# Shaping a minibinder against glutaredoxin

A phenylalanine on a loop of glutaredoxin marks the site addressed by this 76-residue minibinder. Each binding outcome that follows, like each structure, comes from computation and has not been measured.

Target sequence: MVEIIGSKYCLACRKLCETLDNRDIKYTFYDAFVPNERYVILQKIAEDEGYIAHPIAFYNGECLGEGVSVLSRIDKRLEEE

Starting binder: SKEIEKLIKEMVKKVEEYEGDEKILKELASLMREVKSILPEERARAIAEALVGMGSIKSKKLKKKLKKAFEEVLSQ

Predicted complex (target, then binder):
């Protein structure tokens, strides 16, 4: 399960989601400006691991990292399954 | 509400102008105090996280500097 935290004002977040949509990769996006309980949990995981830049991606609850590199890491985790 | 949306949009614009200068940092801290006065702490922290995470901030050092300023406001 691919999960992403970011915001609607984040261009990199929009580009990531657009790419995932175009590849038919299933994901859930959590917007920091309308945070829910899941966003709070995921952001805390990322903060504890030192990640700051949005987007931040997760695979089955494990943080994959931040920023422009998350797409390749998503691809890698989906392939290793 | 419209009050929070106006504050958020103003903060986003300030973050886009932020290159490490203390004047903008102080303005952002002041706007975050207004956000804190209106919203529950958890909502204000999420807004701070989104602003720090924006790609317009060109280095991790600058992101950390802004993050520290927001933490100071949110922790009182």
């Amino acid at each position: 399960m691919v999960e992403i935290i970011g915001s609607k004002y984040c261009l990199a977040c929009r580009k990531l989601c657009e790419t995932l949509d175009n590849r038919d990769i299933k994901y859930t996006f959590y917007d920091a400006f309308v945070p829910n309980e899941r966003y709070v949990i995921l952001q805390k995981i990322a903060e504890d691991e030192g990640y700051i830049a949005h987007p931040i991606a997760f695979y089955n609850g494990e943080c994959l990292g931040e920023g422009v590199s998350v797409l390749s890491r998503i691809d890698k985790r989906l392939e290793e399954e | 509400s419209k009050e929070i949306e106006k504050l958020i949009k103003e903060m986003v614009k300030k973050v886009e102008e932020y290159e490490g200068d203390e004047k903008i940092l102080k303005e952002l801290a002041s706007l975050m105090r207004e956000v804190k006065s209106i919203l529950p702490e958890e909502r204000a922290r999420a807004i701070a996280e989104a602003l720090v995470g924006m790609g317009s901030i060109k280095s991790k050092k600058l992101k950390k500097k802004l993050k520290k300023a927001f933490e100071e406001v949110l922790s009182q």

That phenylalanine, F33, initially meets binder residues I8 on helix 1 and I47 and A50 on helix 3. Helix 3 also reaches the target helix bearing Y39, Q43 and E47, while helix 4 lies against the target loop containing I52 and A53. Each variant is built on the reference, the best design so far, beginning with the starting binder.

## 1. K60R

How is K60R expected to bind relative to the reference? Likely better, so it is carried forward. On helix 4, lysine and arginine both hydrogen-bond to the backbone of target G50, rest against I52 and form a salt bridge with E66. Arginine's broader charged group may hold this arrangement better, though the unchanged contacts do not explain the gain.

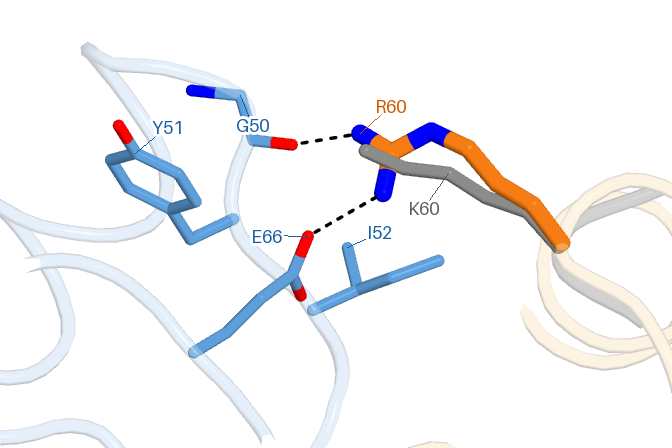
K60R, with the old side chain gray, the new one orange, and target G50, Y51, I52 and E66 blue. Each close-up shows one of several predicted models, with close polar atoms joined by dashes; a bond that most other predictions lack is treated as absent in the text.

## 2. I47L

Suppose I47L were present: would this be a poorer binder? Yes, a far poorer one is predicted, and I47 stays. Isoleucine sits against target F33, whereas with leucine the binder cannot be placed reliably. Both side chains are hydrophobic and equal in size, so the fit probably depends on where they branch.

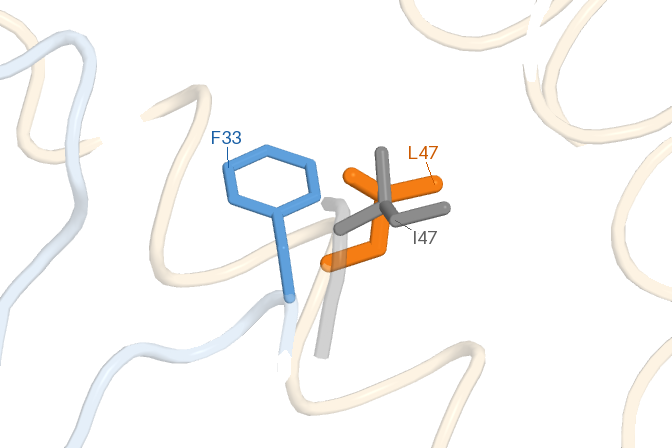
I47L beside target F33.

## 3. E49F

How does E49F alter the interaction with the target? The modelled interaction is enhanced, and this variant becomes the reference. On helix 3, glutamate hydrogen-bonds to target Y39 and touches Q43, but lies near the like-charged E47. Phenylalanine gives up the hydrogen bond and lies against target Q43, E47, H54 and I56. Relief from repulsion and broader packing may both help, even though binder K67 loses its salt bridge to target E47.

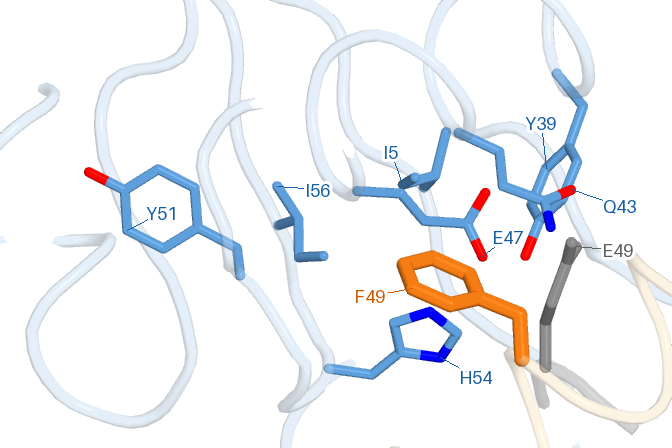
E49F among target Y39, Q43, E47, H54 and I56.

## 4. G53Q

What is the call on G53Q: keep, cut or indifferent? Cut, because predicted binding worsens sharply. G53, on helix 3, makes a backbone-to-backbone hydrogen bond with target H54. Glutamine touches target A53 instead, and the binder shifts, losing that bond while its G55 forms another with target Y9. Having no side chain probably lets glycine bring the two backbones together.

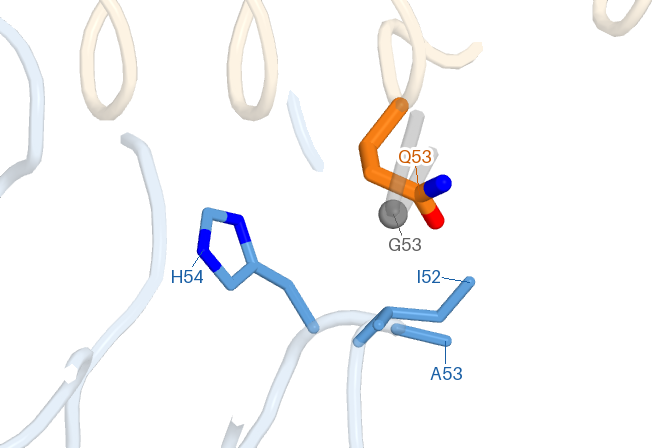
G53Q beside target I52, A53 and H54.

## 5. F49I

If the F49I variant were made, would it lose grip on the target? Yes, its predicted grip would loosen greatly, so F49 remains. Isoleucine still meets target Q43 and E47 but no longer reaches H54 or I56, and binder A46 parts from target Y39. The shorter reach may matter, or branching close to the backbone may sit badly in this helix.

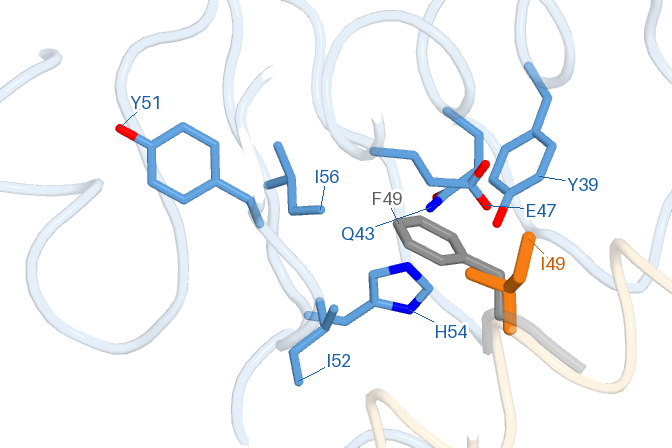
F49I with target Q43, E47, H54 and I56.

## 6. I8R+R43I

Is I8R+R43I worse at binding than the reference? Yes, it is computed to be far worse, and neither replacement is kept. In the reference, I8 nestles against target Y9 and F33, while R43 touches target P35 and hydrogen-bonds to the A32 backbone. The variant has no dependable bound arrangement. A charge among aromatic rings or the lost hydrogen bond could be responsible.

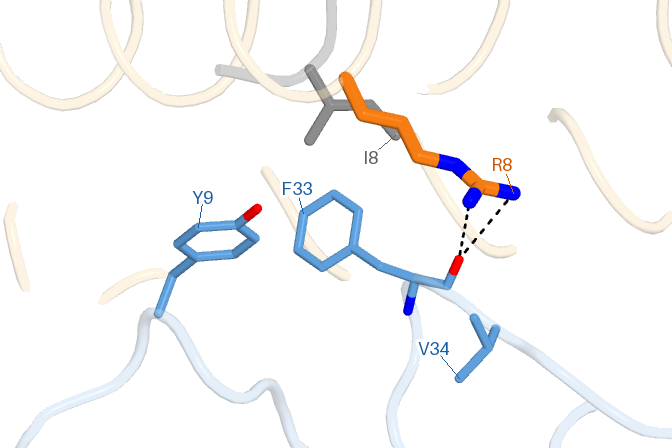
I8R near target Y9, F33 and V34.

## 7. G55S+K64L

What binding outcome is expected for G55S+K64L? Likely an improvement, and both replacements join the reference. Loop residue G55 has no steady partner, whereas serine touches target A12 and hydrogen-bonds to its backbone. On helix 4, leucine settles against target I52, which lysine only grazes. The added hydrogen bond and the hydrophobic contact are both plausible contributors, but their effects cannot be separated.

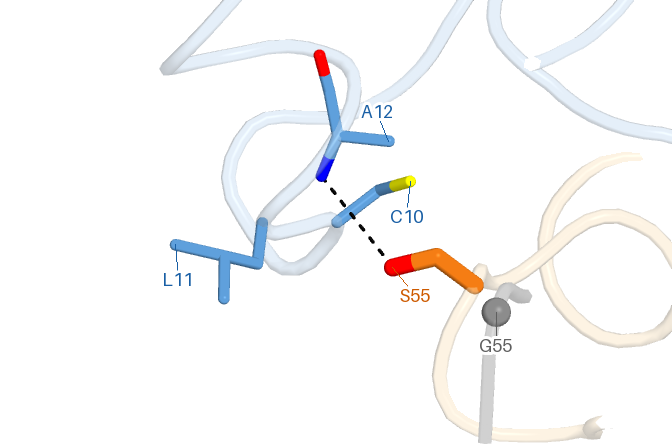
G55S beside target C10, L11 and A12.

## 8. K63L

With K63L present, would the design become a poorer binder? Yes, much poorer in the prediction, so K63 stays. This helix 4 lysine lies along target I52 and A53, which leucine scarcely reaches. Binder S55 also loses its hydrogen bond to target A12. Lysine's long carbon chain seems to supply packing that a shorter, branched side chain cannot.

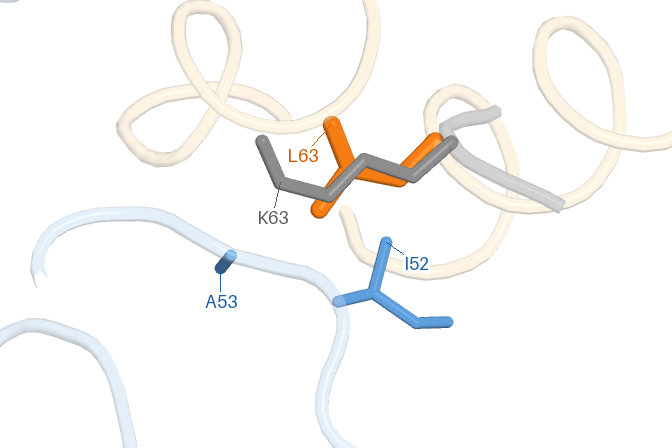
K63L next to target I52 and A53.

## 9. S55V+R60K

What does S55V+R60K do to the interaction? The computed interaction is greatly diminished, and the reference stands. Valine lacks serine's hydroxyl and loses hold of target A12. Lysine still touches target I52, but here makes neither the bond to the G50 backbone nor the E66 salt bridge. The first variant already favors arginine at this position, though both replacements may contribute.

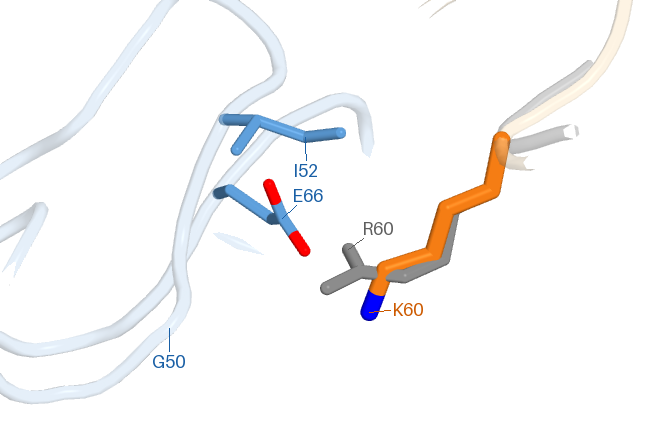
R60K with target G50, I52 and E66.

## 10. E42Y+F49N

Should E42Y+F49N be kept or cut, or does it make no difference? Keep it, since predicted binding improves. On helix 3, E42 only brushes target V40, while tyrosine rests on target P35, a common pairing of aromatic ring and proline. N49 retains just target Q43 from phenylalanine's partners. Tyrosine may offset that loss, or a neutral amide may suit these partly polar surroundings. Either way, a large ring at binder position 49 appears dispensable here.

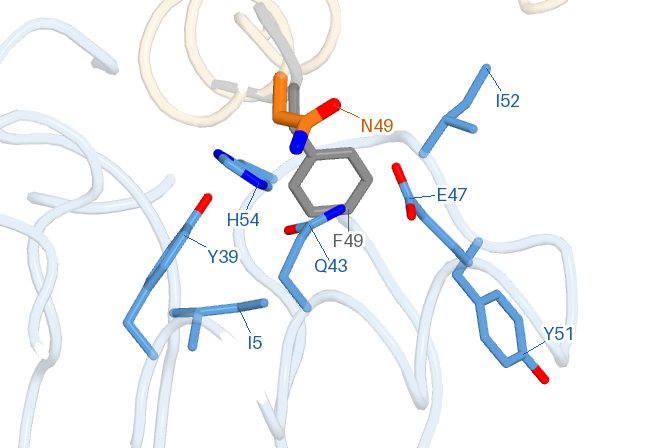
F49N among target Y39, Q43, E47 and H54.

## 11. M54R+S55A

Would M54R+S55A loosen the binder's grip? Yes, the modelled grip slackens greatly, and both replacements are dropped. In the reference loop, M54 lightly touches target Y9 and C10, and S55 leans on target A12. Arginine gains a hydrogen bond to the Y9 backbone, but alanine finds no lasting contact. The new bond apparently cannot make up for removing serine, introducing a charge, or both.

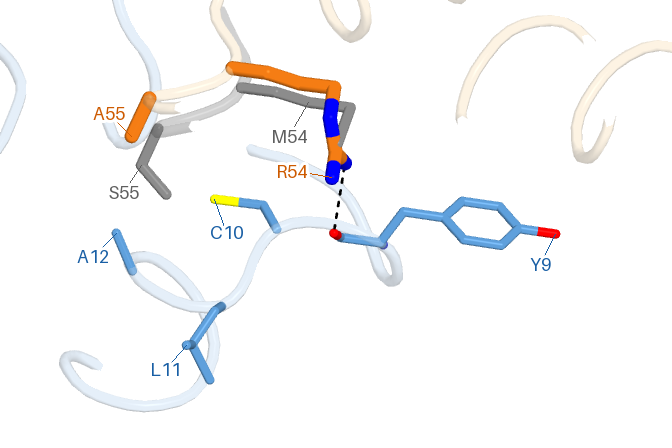
M54R+S55A beside target Y9, C10, L11 and A12.

## 12. A46M+K63Y

Does A46M+K63Y bind worse than the reference? Yes, far worse by prediction, so it is set aside. A46, on helix 3, touches target P35 and Y39, while methionine meets A32, Y39 and V40. Binder Y42 also loses target P35. Y63 keeps lysine's partners, target I52 and A53. Extra bulk at either position may disturb the fit, but the contacts do not identify a cause.

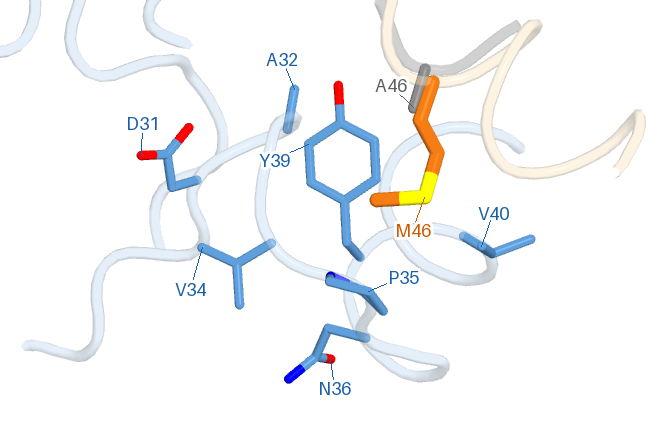
A46M among target A32, P35, Y39 and V40.

## 13. R43E+N49F

How is R43E+N49F expected to compare with the reference? Binding is likely impaired, so R43 and N49 remain. Glutamate touches target P35 but loses arginine's hydrogen bond to the F33 backbone, while phenylalanine regains target E47, H54 and I56. Since phenylalanine is well accommodated earlier, suspicion falls on glutamate, whose charged side chain cannot donate that bond, although this pair does not isolate it.

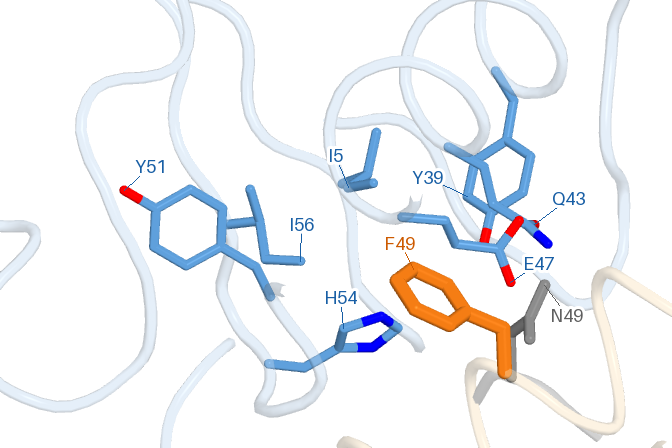
N49F with target Q43, E47, H54 and I56.

## 14. A50G

Suppose the binder carried A50G: would it bind more poorly? No, it is predicted to bind better, and it becomes the reference. Alanine presses on target F33, whereas glycine only skims S7, A32, F33 and H54. Meanwhile binder V12 and L51 gain contact with target F33, and binder M54 with target Y9. Removing the methyl group seems to let these neighbours close around the aromatic rings.

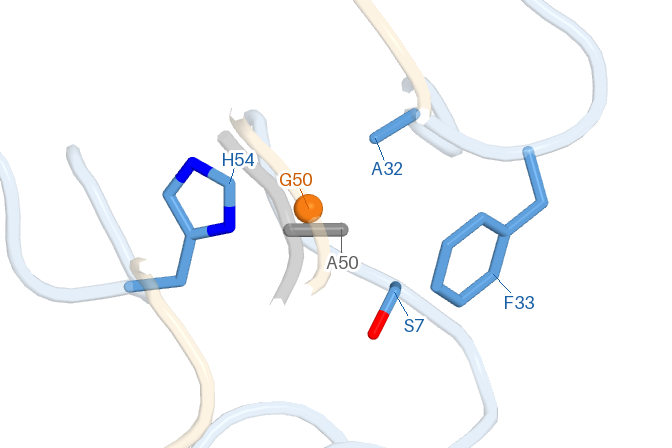
A50G near target S7, A32, F33 and H54.

## 15. G50Y

How does the binder replacement G50Y change the interaction? The predicted interaction is severely diminished, and glycine stays. With tyrosine in the spot facing target S7, A32, F33 and H54, no convincing complex emerges. Glycine outranks both alanine and tyrosine, which suggests very little room for a side chain.

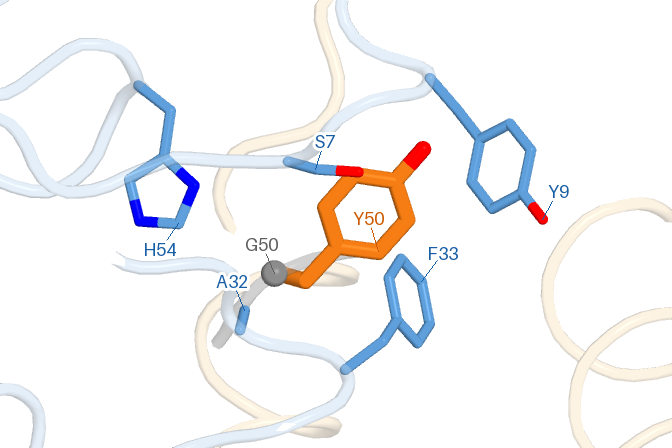
Binder G50Y with target S7, Y9, A32, F33 and H54.

## 16. I8M+L51Y

Keep, cut or indifferent: where does I8M+L51Y fall? Cut, as computed binding worsens greatly. Both positions touch target F33 before and after, but binder V12 loses F33 and binder S55 loses its packing against target A12. The longer or bulkier side chains may hold their neighbours away from the target, though neither can be blamed alone.

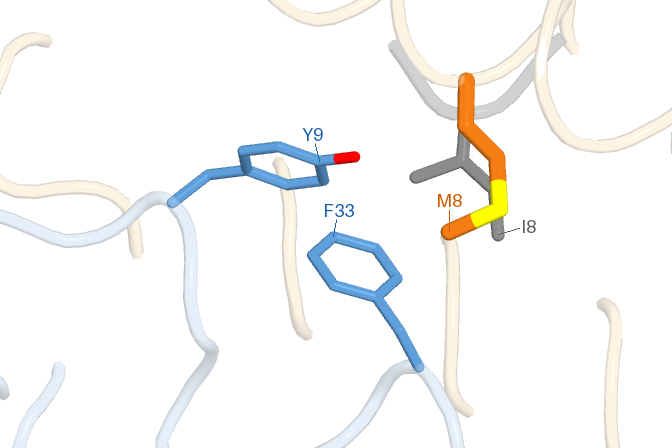
I8M beside target Y9 and F33.

## What this target wants from a binder

The best design carries E42Y+E49N+A50G+G55S+K60R+K64L relative to the start. It is predicted to bind far better, with a confidently modelled interface.

Final binder: SKEIEKLIKEMVKKVEEYEGDEKILKELASLMREVKSILPEYRARAIANGLVGMSSIKSRKLKLKLKKAFEEVLSQ

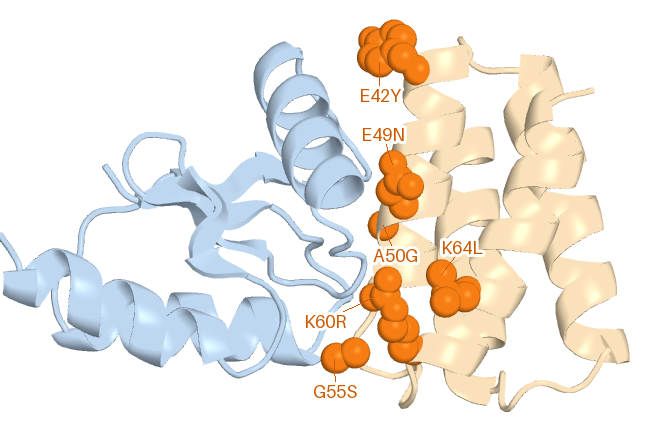
The final complex, with the target pale blue, the binder pale orange and the side chains that differ from the start as orange spheres.

The predictions favor an aliphatic cradle for target F33, formed by binder I8, V12, I47 and L51, with isoleucine's shape preferred over leucine's at 47. They favor glycine at binder positions 50 and 53, apparently for a close approach and the backbone bond to target H54. Small A46 fits against target P35 and Y39.

Along helix 4, the favored R60, K63 and L64 cover target I52, with R60 also engaging target G50 and E66. Side chains that can donate hydrogen bonds to the target backbone appear useful at binder positions 43 and 55. At position 49, phenylalanine outranks both glutamate and isoleucine, and asparagine does well when accompanied by Y42.

The predictions argue against a negative charge near target E47, bulk at binder positions 50 and 53, and leucine in place of binder I47 or K63.